# Design review: a nanobody against a polyhydroxyalkanoic acid system family protein

The target is a polyhydroxyalkanoic acid system family protein from Hyphomicrobiales, possibly a single domain of it. The site spans several strands and neighbouring loops.

Target sequence: MAQPIVVTVSHSLGAAEAQRRIARGLEKGKTELSAVFSAFEADWKANHADLRLVALHQQVTAGLDVFDDVVRVEVSLPWYLSALQDKIAGVLKRQSEKALQIGQG

Starting nanobody: QVQLVESGGALVQPGGSLRLSCAASGFTLSTYHMRWYRQAPGKEREWVAGMDTDARRTSYEDSVKGRFTISRDDARNTVYLQMNSLKPEDTAVYYCNVYRPEEYWGQGTQVTVSS

Predicted structure:
Amino acid sequence: MAQPIVVTVSHSLGAAEAQRRIARGLEKGKTELSAVFSAFEADWKANHADLRLVALHQQVTAGLDVFDDVVRVEVSLPWYLSALQDKIAGVLKRQSEKALQIGQG
Amino acid sequence: QVQLVESGGALVQPGGSLRLSCAASGFTLSTYHMRWYRQAPGKEREWVAGMDTDARRTSYEDSVKGRFTISRDDARNTVYLQMNSLKPEDTAVYYCNVYRPEEYWGQGTQVTVSS
């Protein structure tokens, strides 16, 4: 019984500013991301990023989309990694929330 | 059985228009975030456009903004990519994509823009 991981974070920054903060936050948050992911790459096109992740030696793909009022991350998690679902969702949610507040210092 | 079938690709002259279709079967496409990608010869597959489950939320990569429009027909369980003002650099195989929960791709449809 497999489910996609969907993480959403609401904001009022507009897509352009939110994208800038998310991109900076992914660079800054590499240490915390490495607690779950042994590799993490992002390929940005405008307000979308294709994410290539490795967890437990398995490649996992994700799509990150930045809209005017929400950031959405969807992770394609194979069924044999379902035990990691909550940890992955938690890390991605925390890092996204932290990034959207980076302008405060 | 989940399937995504793209169609509508063709050879067109620069400045022309095409509408691509991605017909979904085995799931209700309006409850998922749907995406279009393209793969040009010798390049990796690249994201082009997306539509959230809330169809008011759409996004496009910079080079297609204002020229391409993603839309959805829930009665036909189909997502579209209307492509206007086509350029040679739009030449690619176009794929639609969804996560359920694994990543699903269609077989692709070839678009060729040639002067």

The target's strands present acidic D50, D65 and E74, basic K45 and R72, and uncharged T61, A62, G63 and V70, alongside H48. Its loops contribute Q3, P4, A46, F67, D69, S76, L77 and P78.

All structures and outcomes here come from a prediction model rather than measurement, and real binding may differ. Each variant is built on and compared with the working design, the best sequence up to that point. Substitutions are always in the binder, which is numbered sequentially rather than by an antibody scheme.

## 1. R57Y

R57, in the binder's CDR2, lies against the target's F67 and V70 and forms a salt bridge with D69. With R57Y, the complex is predicted to be much less stable. The model finds no reliable pose. Losing the positive charge beside D69 may be the cost, at least in this sequence context.

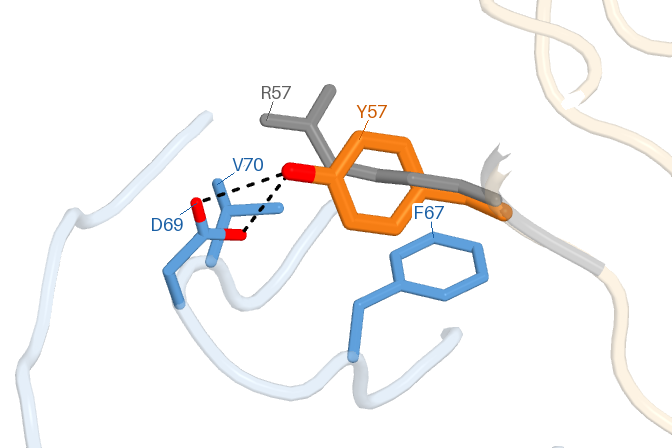
R57Y beside the target's F67, D69 and V70, with the old side chain gray, the new one orange and target residues blue. Here and below, any dashes link polar atoms that lie close in one sampled model; only those that persist from model to model count as bonds in the text.

## 2. H33S+R57Y

This variant pairs R57Y with a substitution at H33 in CDR1, which hydrogen-bonds to the target's D65 and also touches F67 and E74. Modelled binding drops sharply, and the binder's placement is uncertain. R57Y alone already does this, so little can be learned about the serine.

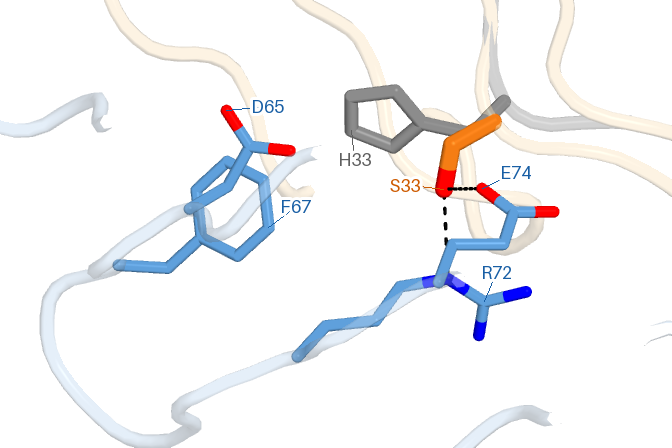
H33S with the target's D65, F67, R72 and E74.

## 3. Y99M

Y99, in CDR3, covers the target's T61, A62, E74, V75 and S76 and hydrogen-bonds to the backbone of A62 and G63. For Y99M, the predicted result is a loss relative to the working design. No dependable pose emerges. Flexible methionine may fill this spot less well than the ring does.

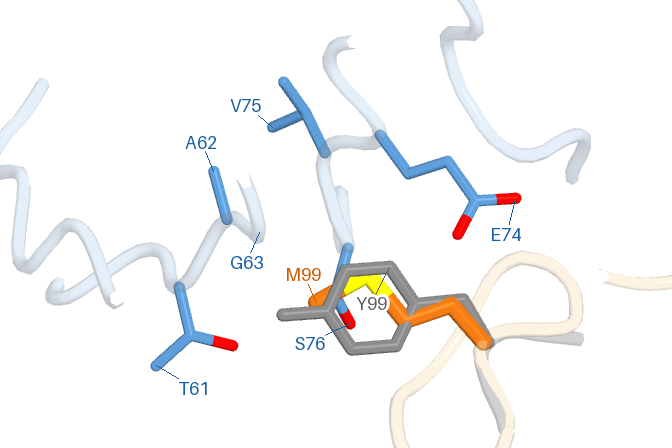
Y99M, laid onto the earlier design's pose, near the target's T61, A62, G63, E74 and S76.

## 4. Y99W

Tryptophan replaces the same tyrosine, which rests on the target's strands around A62 and E74. Predicted affinity after Y99W is reduced. Again the model cannot place the binder with confidence. Aromatic character evidently is not enough, and the larger ring may be hard to accommodate.

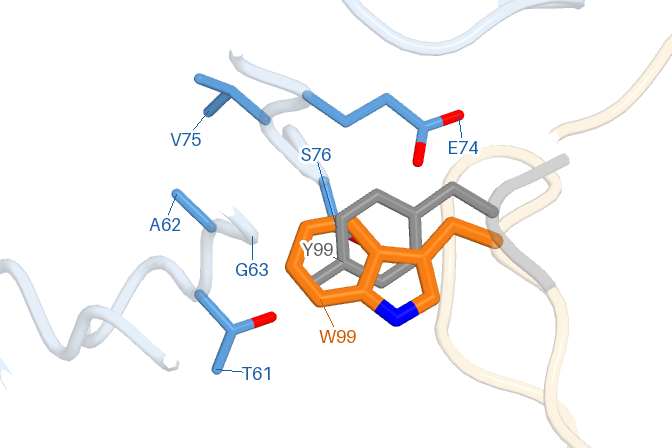
Y99W near the target's T61, A62, G63, E74 and S76.

## 5. H33S+E102G

The binder's H33 touches the target's D65, F67 and E74, while E102 in CDR3 only grazes S76. The sequence containing H33S+E102G is predicted to bind about as tightly as the working design, which is kept.

S33 hydrogen-bonds to the target's R72 and E74, and G102 stays marginal. The binder's Y99 shifts from V75 and S76 toward G63, and its P101 loses a backbone hydrogen bond to S76. The serine's new bonds may offset the losses, though the two substitutions cannot be separated.

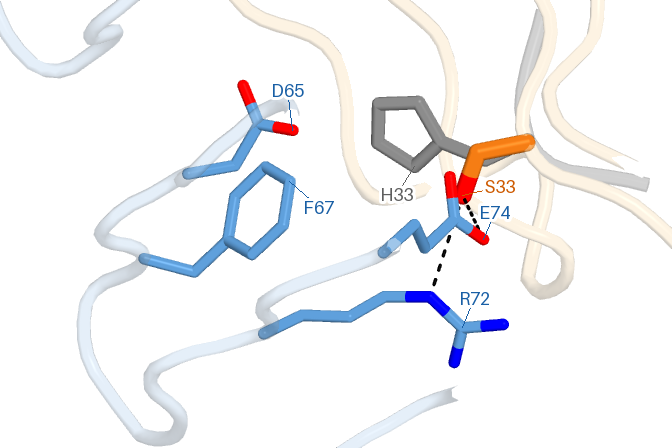
H33S among the target's D65, F67, R72 and E74.

## 6. R57V+Y99L

Aliphatic side chains replace both R57, the partner of the target's D69, and Y99, which sits over A62 and E74. With this pair, the complex is expected to be far less stable. There is no trustworthy pose to inspect. Valine cannot pair with D69 and leucine has no hydroxyl, but the loss cannot be assigned to either.

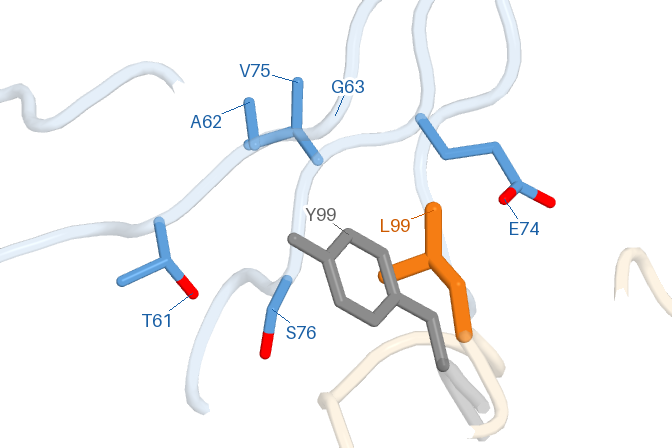
Y99L, laid onto the earlier design's pose, with the target's T61, A62, G63, E74 and S76.

## 7. R35A

R35, in CDR1, forms salt bridges with the target's D65 and E74. With alanine there, binding falls steeply in the model, which no longer settles on a pose. The likely reason is that these carboxylates, in the middle of the site, lose their positive partner.

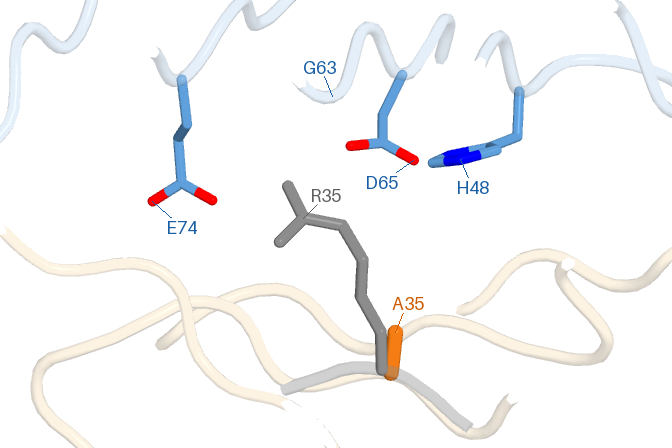
R35A, laid onto the earlier design's pose, facing the target's H48, G63, D65 and E74.

## 8. R35Y

Tyrosine now replaces the arginine that bridges the target's D65 and E74. The computed result is a large loss against the working design, with the pose unresolved. Since bulk and a hydroxyl serve no better than alanine, the position probably needs the charge.

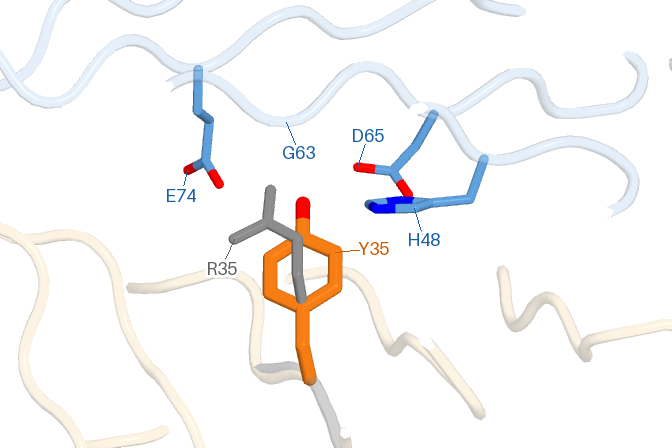
R35Y, laid onto the earlier design's pose, facing the target's H48, G63, D65 and E74.

## 9. R57L

Leucine takes the place of R57, which reaches the target's F67, D69 and V70. Predicted affinity is lower. L57 keeps only the F67 contact. The binder's H33 and D52 also come away from F67, and its R35 loses the salt bridge to D65. A shorter, nonpolar side chain apparently cannot hold D69, and neighbouring contacts loosen with it.

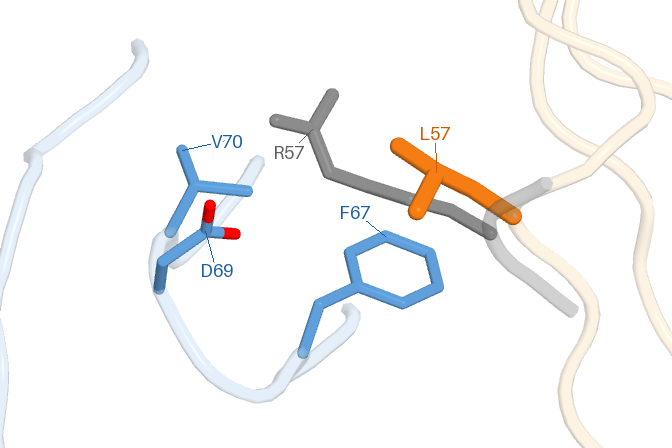
R57L beside the target's F67, D69 and V70.

## 10. R57Y+P101D

R57 pairs with the target's D69. P101, in CDR3, rests against the target's A2, Q3 and P4, with a backbone hydrogen bond to S76. The sequence containing R57Y+P101D is predicted to bind much more tightly and becomes the working design.

Y57 lies along F67, D69 and V70 and hydrogen-bonds to D69, while D101 retains only the A2 contact. The binder's H33 loses its hydrogen bond to D65, and both it and D52 lose contact with F67.

Because R57Y alone fares badly, P101D makes the difference when Y57 is present, though it is untested alone. The contacts do not explain the gain. Removing proline may let CDR3 relax into a pose that suits the tyrosine.

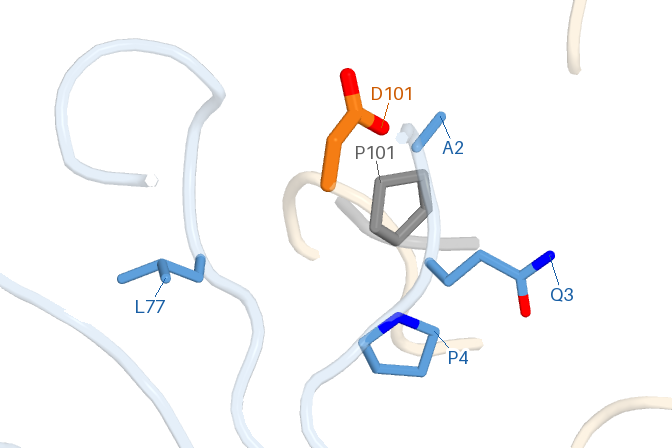
P101D near the target's A2, Q3, P4 and L77.

## 11. E103Q

E103, in CDR3, hydrogen-bonds to the target's T61. With E103Q, the complex is predicted to be more stable, and the substitution is carried forward.

Q103 only brushes T61 and S76, so the new contacts are elsewhere. The binder's R35 meets H48, its D52 returns to F67, and its R100 makes a backbone hydrogen bond to S76. Shedding a negative charge near a partly acidic surface may help the loop settle.

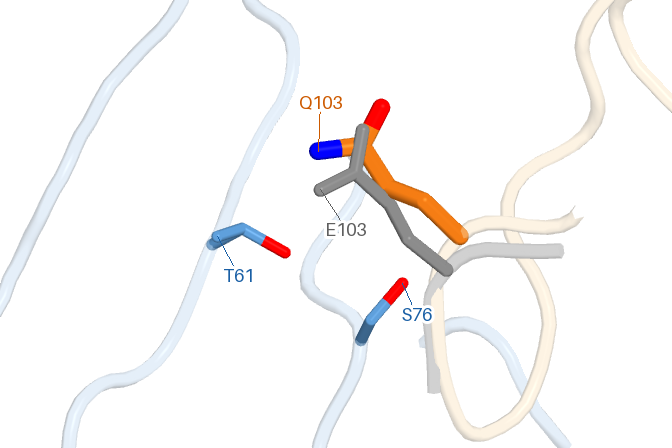
E103Q with the target's T61 and S76.

## 12. R35Y+Y57A

R35 bridges the target's D65 and E74 and touches H48, while Y57 covers F67, D69 and V70. With both replaced, modelled binding drops heavily and no credible pose remains. R35Y is already damaging in the starting design and could account for this, leaving the effect of Y57A unknown.

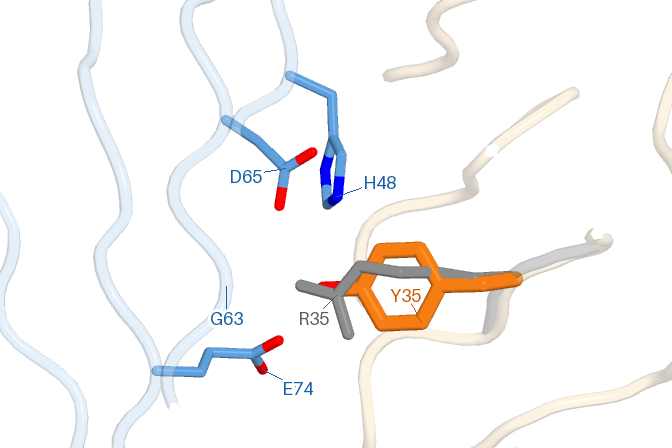
R35Y, laid onto the earlier design's pose, near the target's H48, G63, D65 and E74.

## 13. H33A

The binder's H33 sits against the target's D65, F67 and E74. For H33A, the prediction is a large loss relative to the working design. A33 makes only a backbone hydrogen bond to E74, and the binder's Y57 slips off V70. Histidine fills this space and serine can hydrogen-bond within it, so alanine may fall short by doing neither with its side chain.

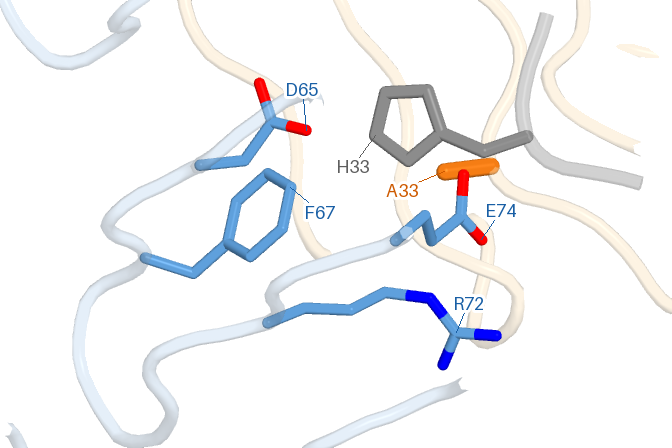
H33A with the target's D65, F67, R72 and E74.

## 14. D101K

In the working design, D101 makes only glancing contact with the target's S76, L77 and P78. Predicted affinity after D101K is greatly reduced, and the binder has no well-defined placement. Such light contacts do not explain so large an effect. A long, positive side chain may disturb the shape or charge balance of CDR3.

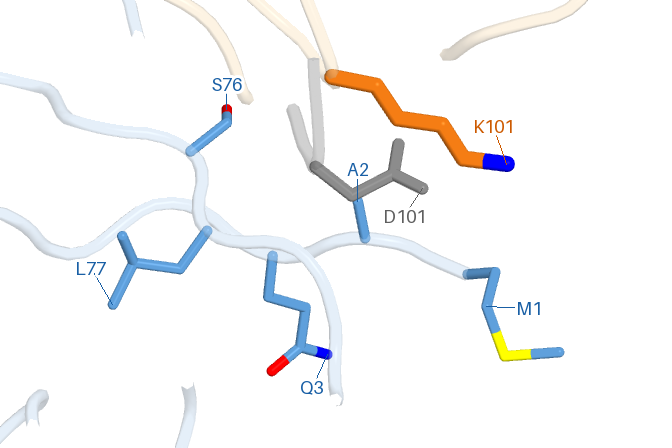
D101K near the target's M1, A2, Q3, S76 and L77.

## 15. Y57L+E102D

Y57 spans the target's F67 and V70 and hydrogen-bonds to D69, whereas E102 scarcely reaches S76. The sequence containing Y57L+E102D is predicted to bind much more loosely.

L57 touches only F67. D102 gains a backbone hydrogen bond to S76 as the binder's R100 loses one, and the binder's Y99 and Q103 settle against S76 and T61, respectively. Neither substitution is isolated here, but the retreat from D69 and V70 echoes R57L and makes leucine the likelier cause.

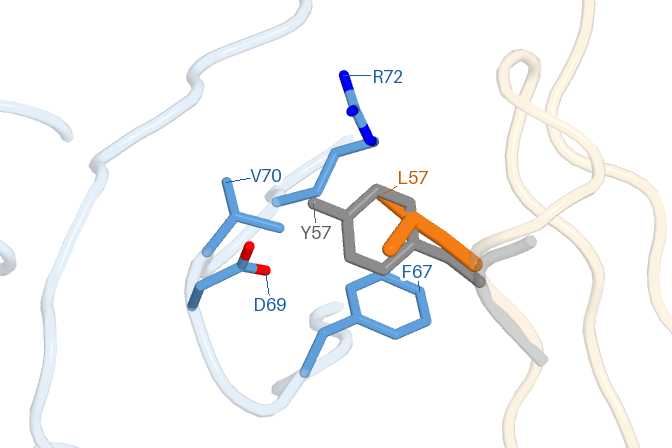
Y57L beside the target's F67, D69, V70 and R72.

## 16. Y99L

Y99 now contacts the target's P4, A62 and G63 and hydrogen-bonds to the A62 backbone. With Y99L, the complex is expected to be more stable, and this variant becomes the working design.

L99 nestles against A62, E74 and S76, so the tyrosine's hydrogen bond is dispensable here. A compact, branched side chain may fit better than methionine or tryptophan, although those are tested only in the starting design. The earlier loss with Y99L could reflect the accompanying R57V or the unaltered CDR3 around it.

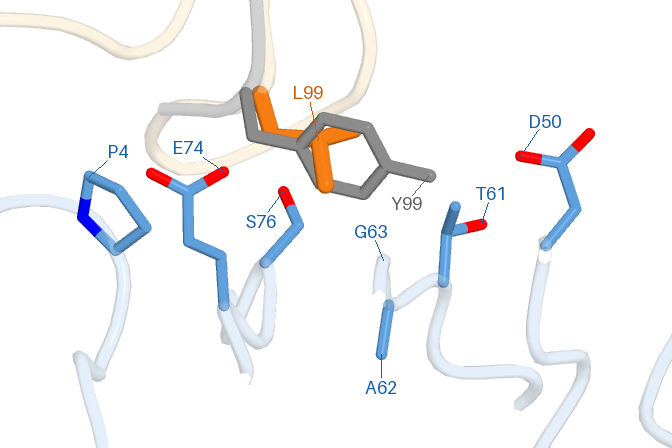
Y99L among the target's P4, T61, A62, G63, E74 and S76.

## The resulting design

The best design overall carries R57Y+Y99L+P101D+E103Q. It is predicted to bind far better than the starting nanobody, and its interface is modelled with confidence.

Final sequence: QVQLVESGGALVQPGGSLRLSCAASGFTLSTYHMRWYRQAPGKEREWVAGMDTDARYTSYEDSVKGRFTISRDDARNTVYLQMNSLKPEDTAVYYCNVLRDEQYWGQGTQVTVSS

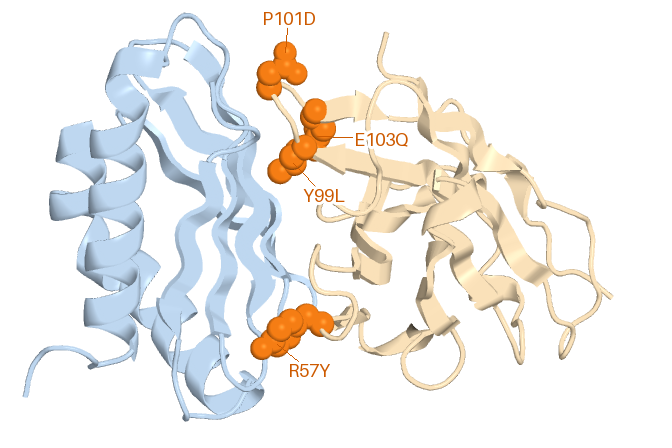
The final complex, with the target pale blue, the binder pale orange and the side chains that differ from the start as orange spheres.

## What this target wants

The predictions favor arginine at binder position 35, against the target's D65 and E74. Beside it, position 33 suits histidine, or possibly a small hydrogen-bonding residue. Position 57 needs a long side chain with a polar tip that covers F67 and V70 and reaches D69. Arginine serves in the starting design, while tyrosine is favored only in company with D101.

In CDR3, the predictions favor a compact hydrophobic leucine at 99, aspartate at 101 and neutral glutamine at 103. In that setting, binder residues 100 to 102 make backbone hydrogen bonds to the target's S76.

Other modelled contacts are untested and best preserved. The binder's Y32 meets the target's P4, Y37 hydrogen-bonds to D50, E46 pairs with K45, W47 rests on K45 and H48, and D52 pairs with R72.

The predictions argue against removing the charge at 35, alanine at 33, short nonpolar residues at 57, methionine or tryptophan at 99, and lysine at 101. They also caution against judging a substitution in a single background, since both R57Y and Y99L appear in weaker variants as well as in the best.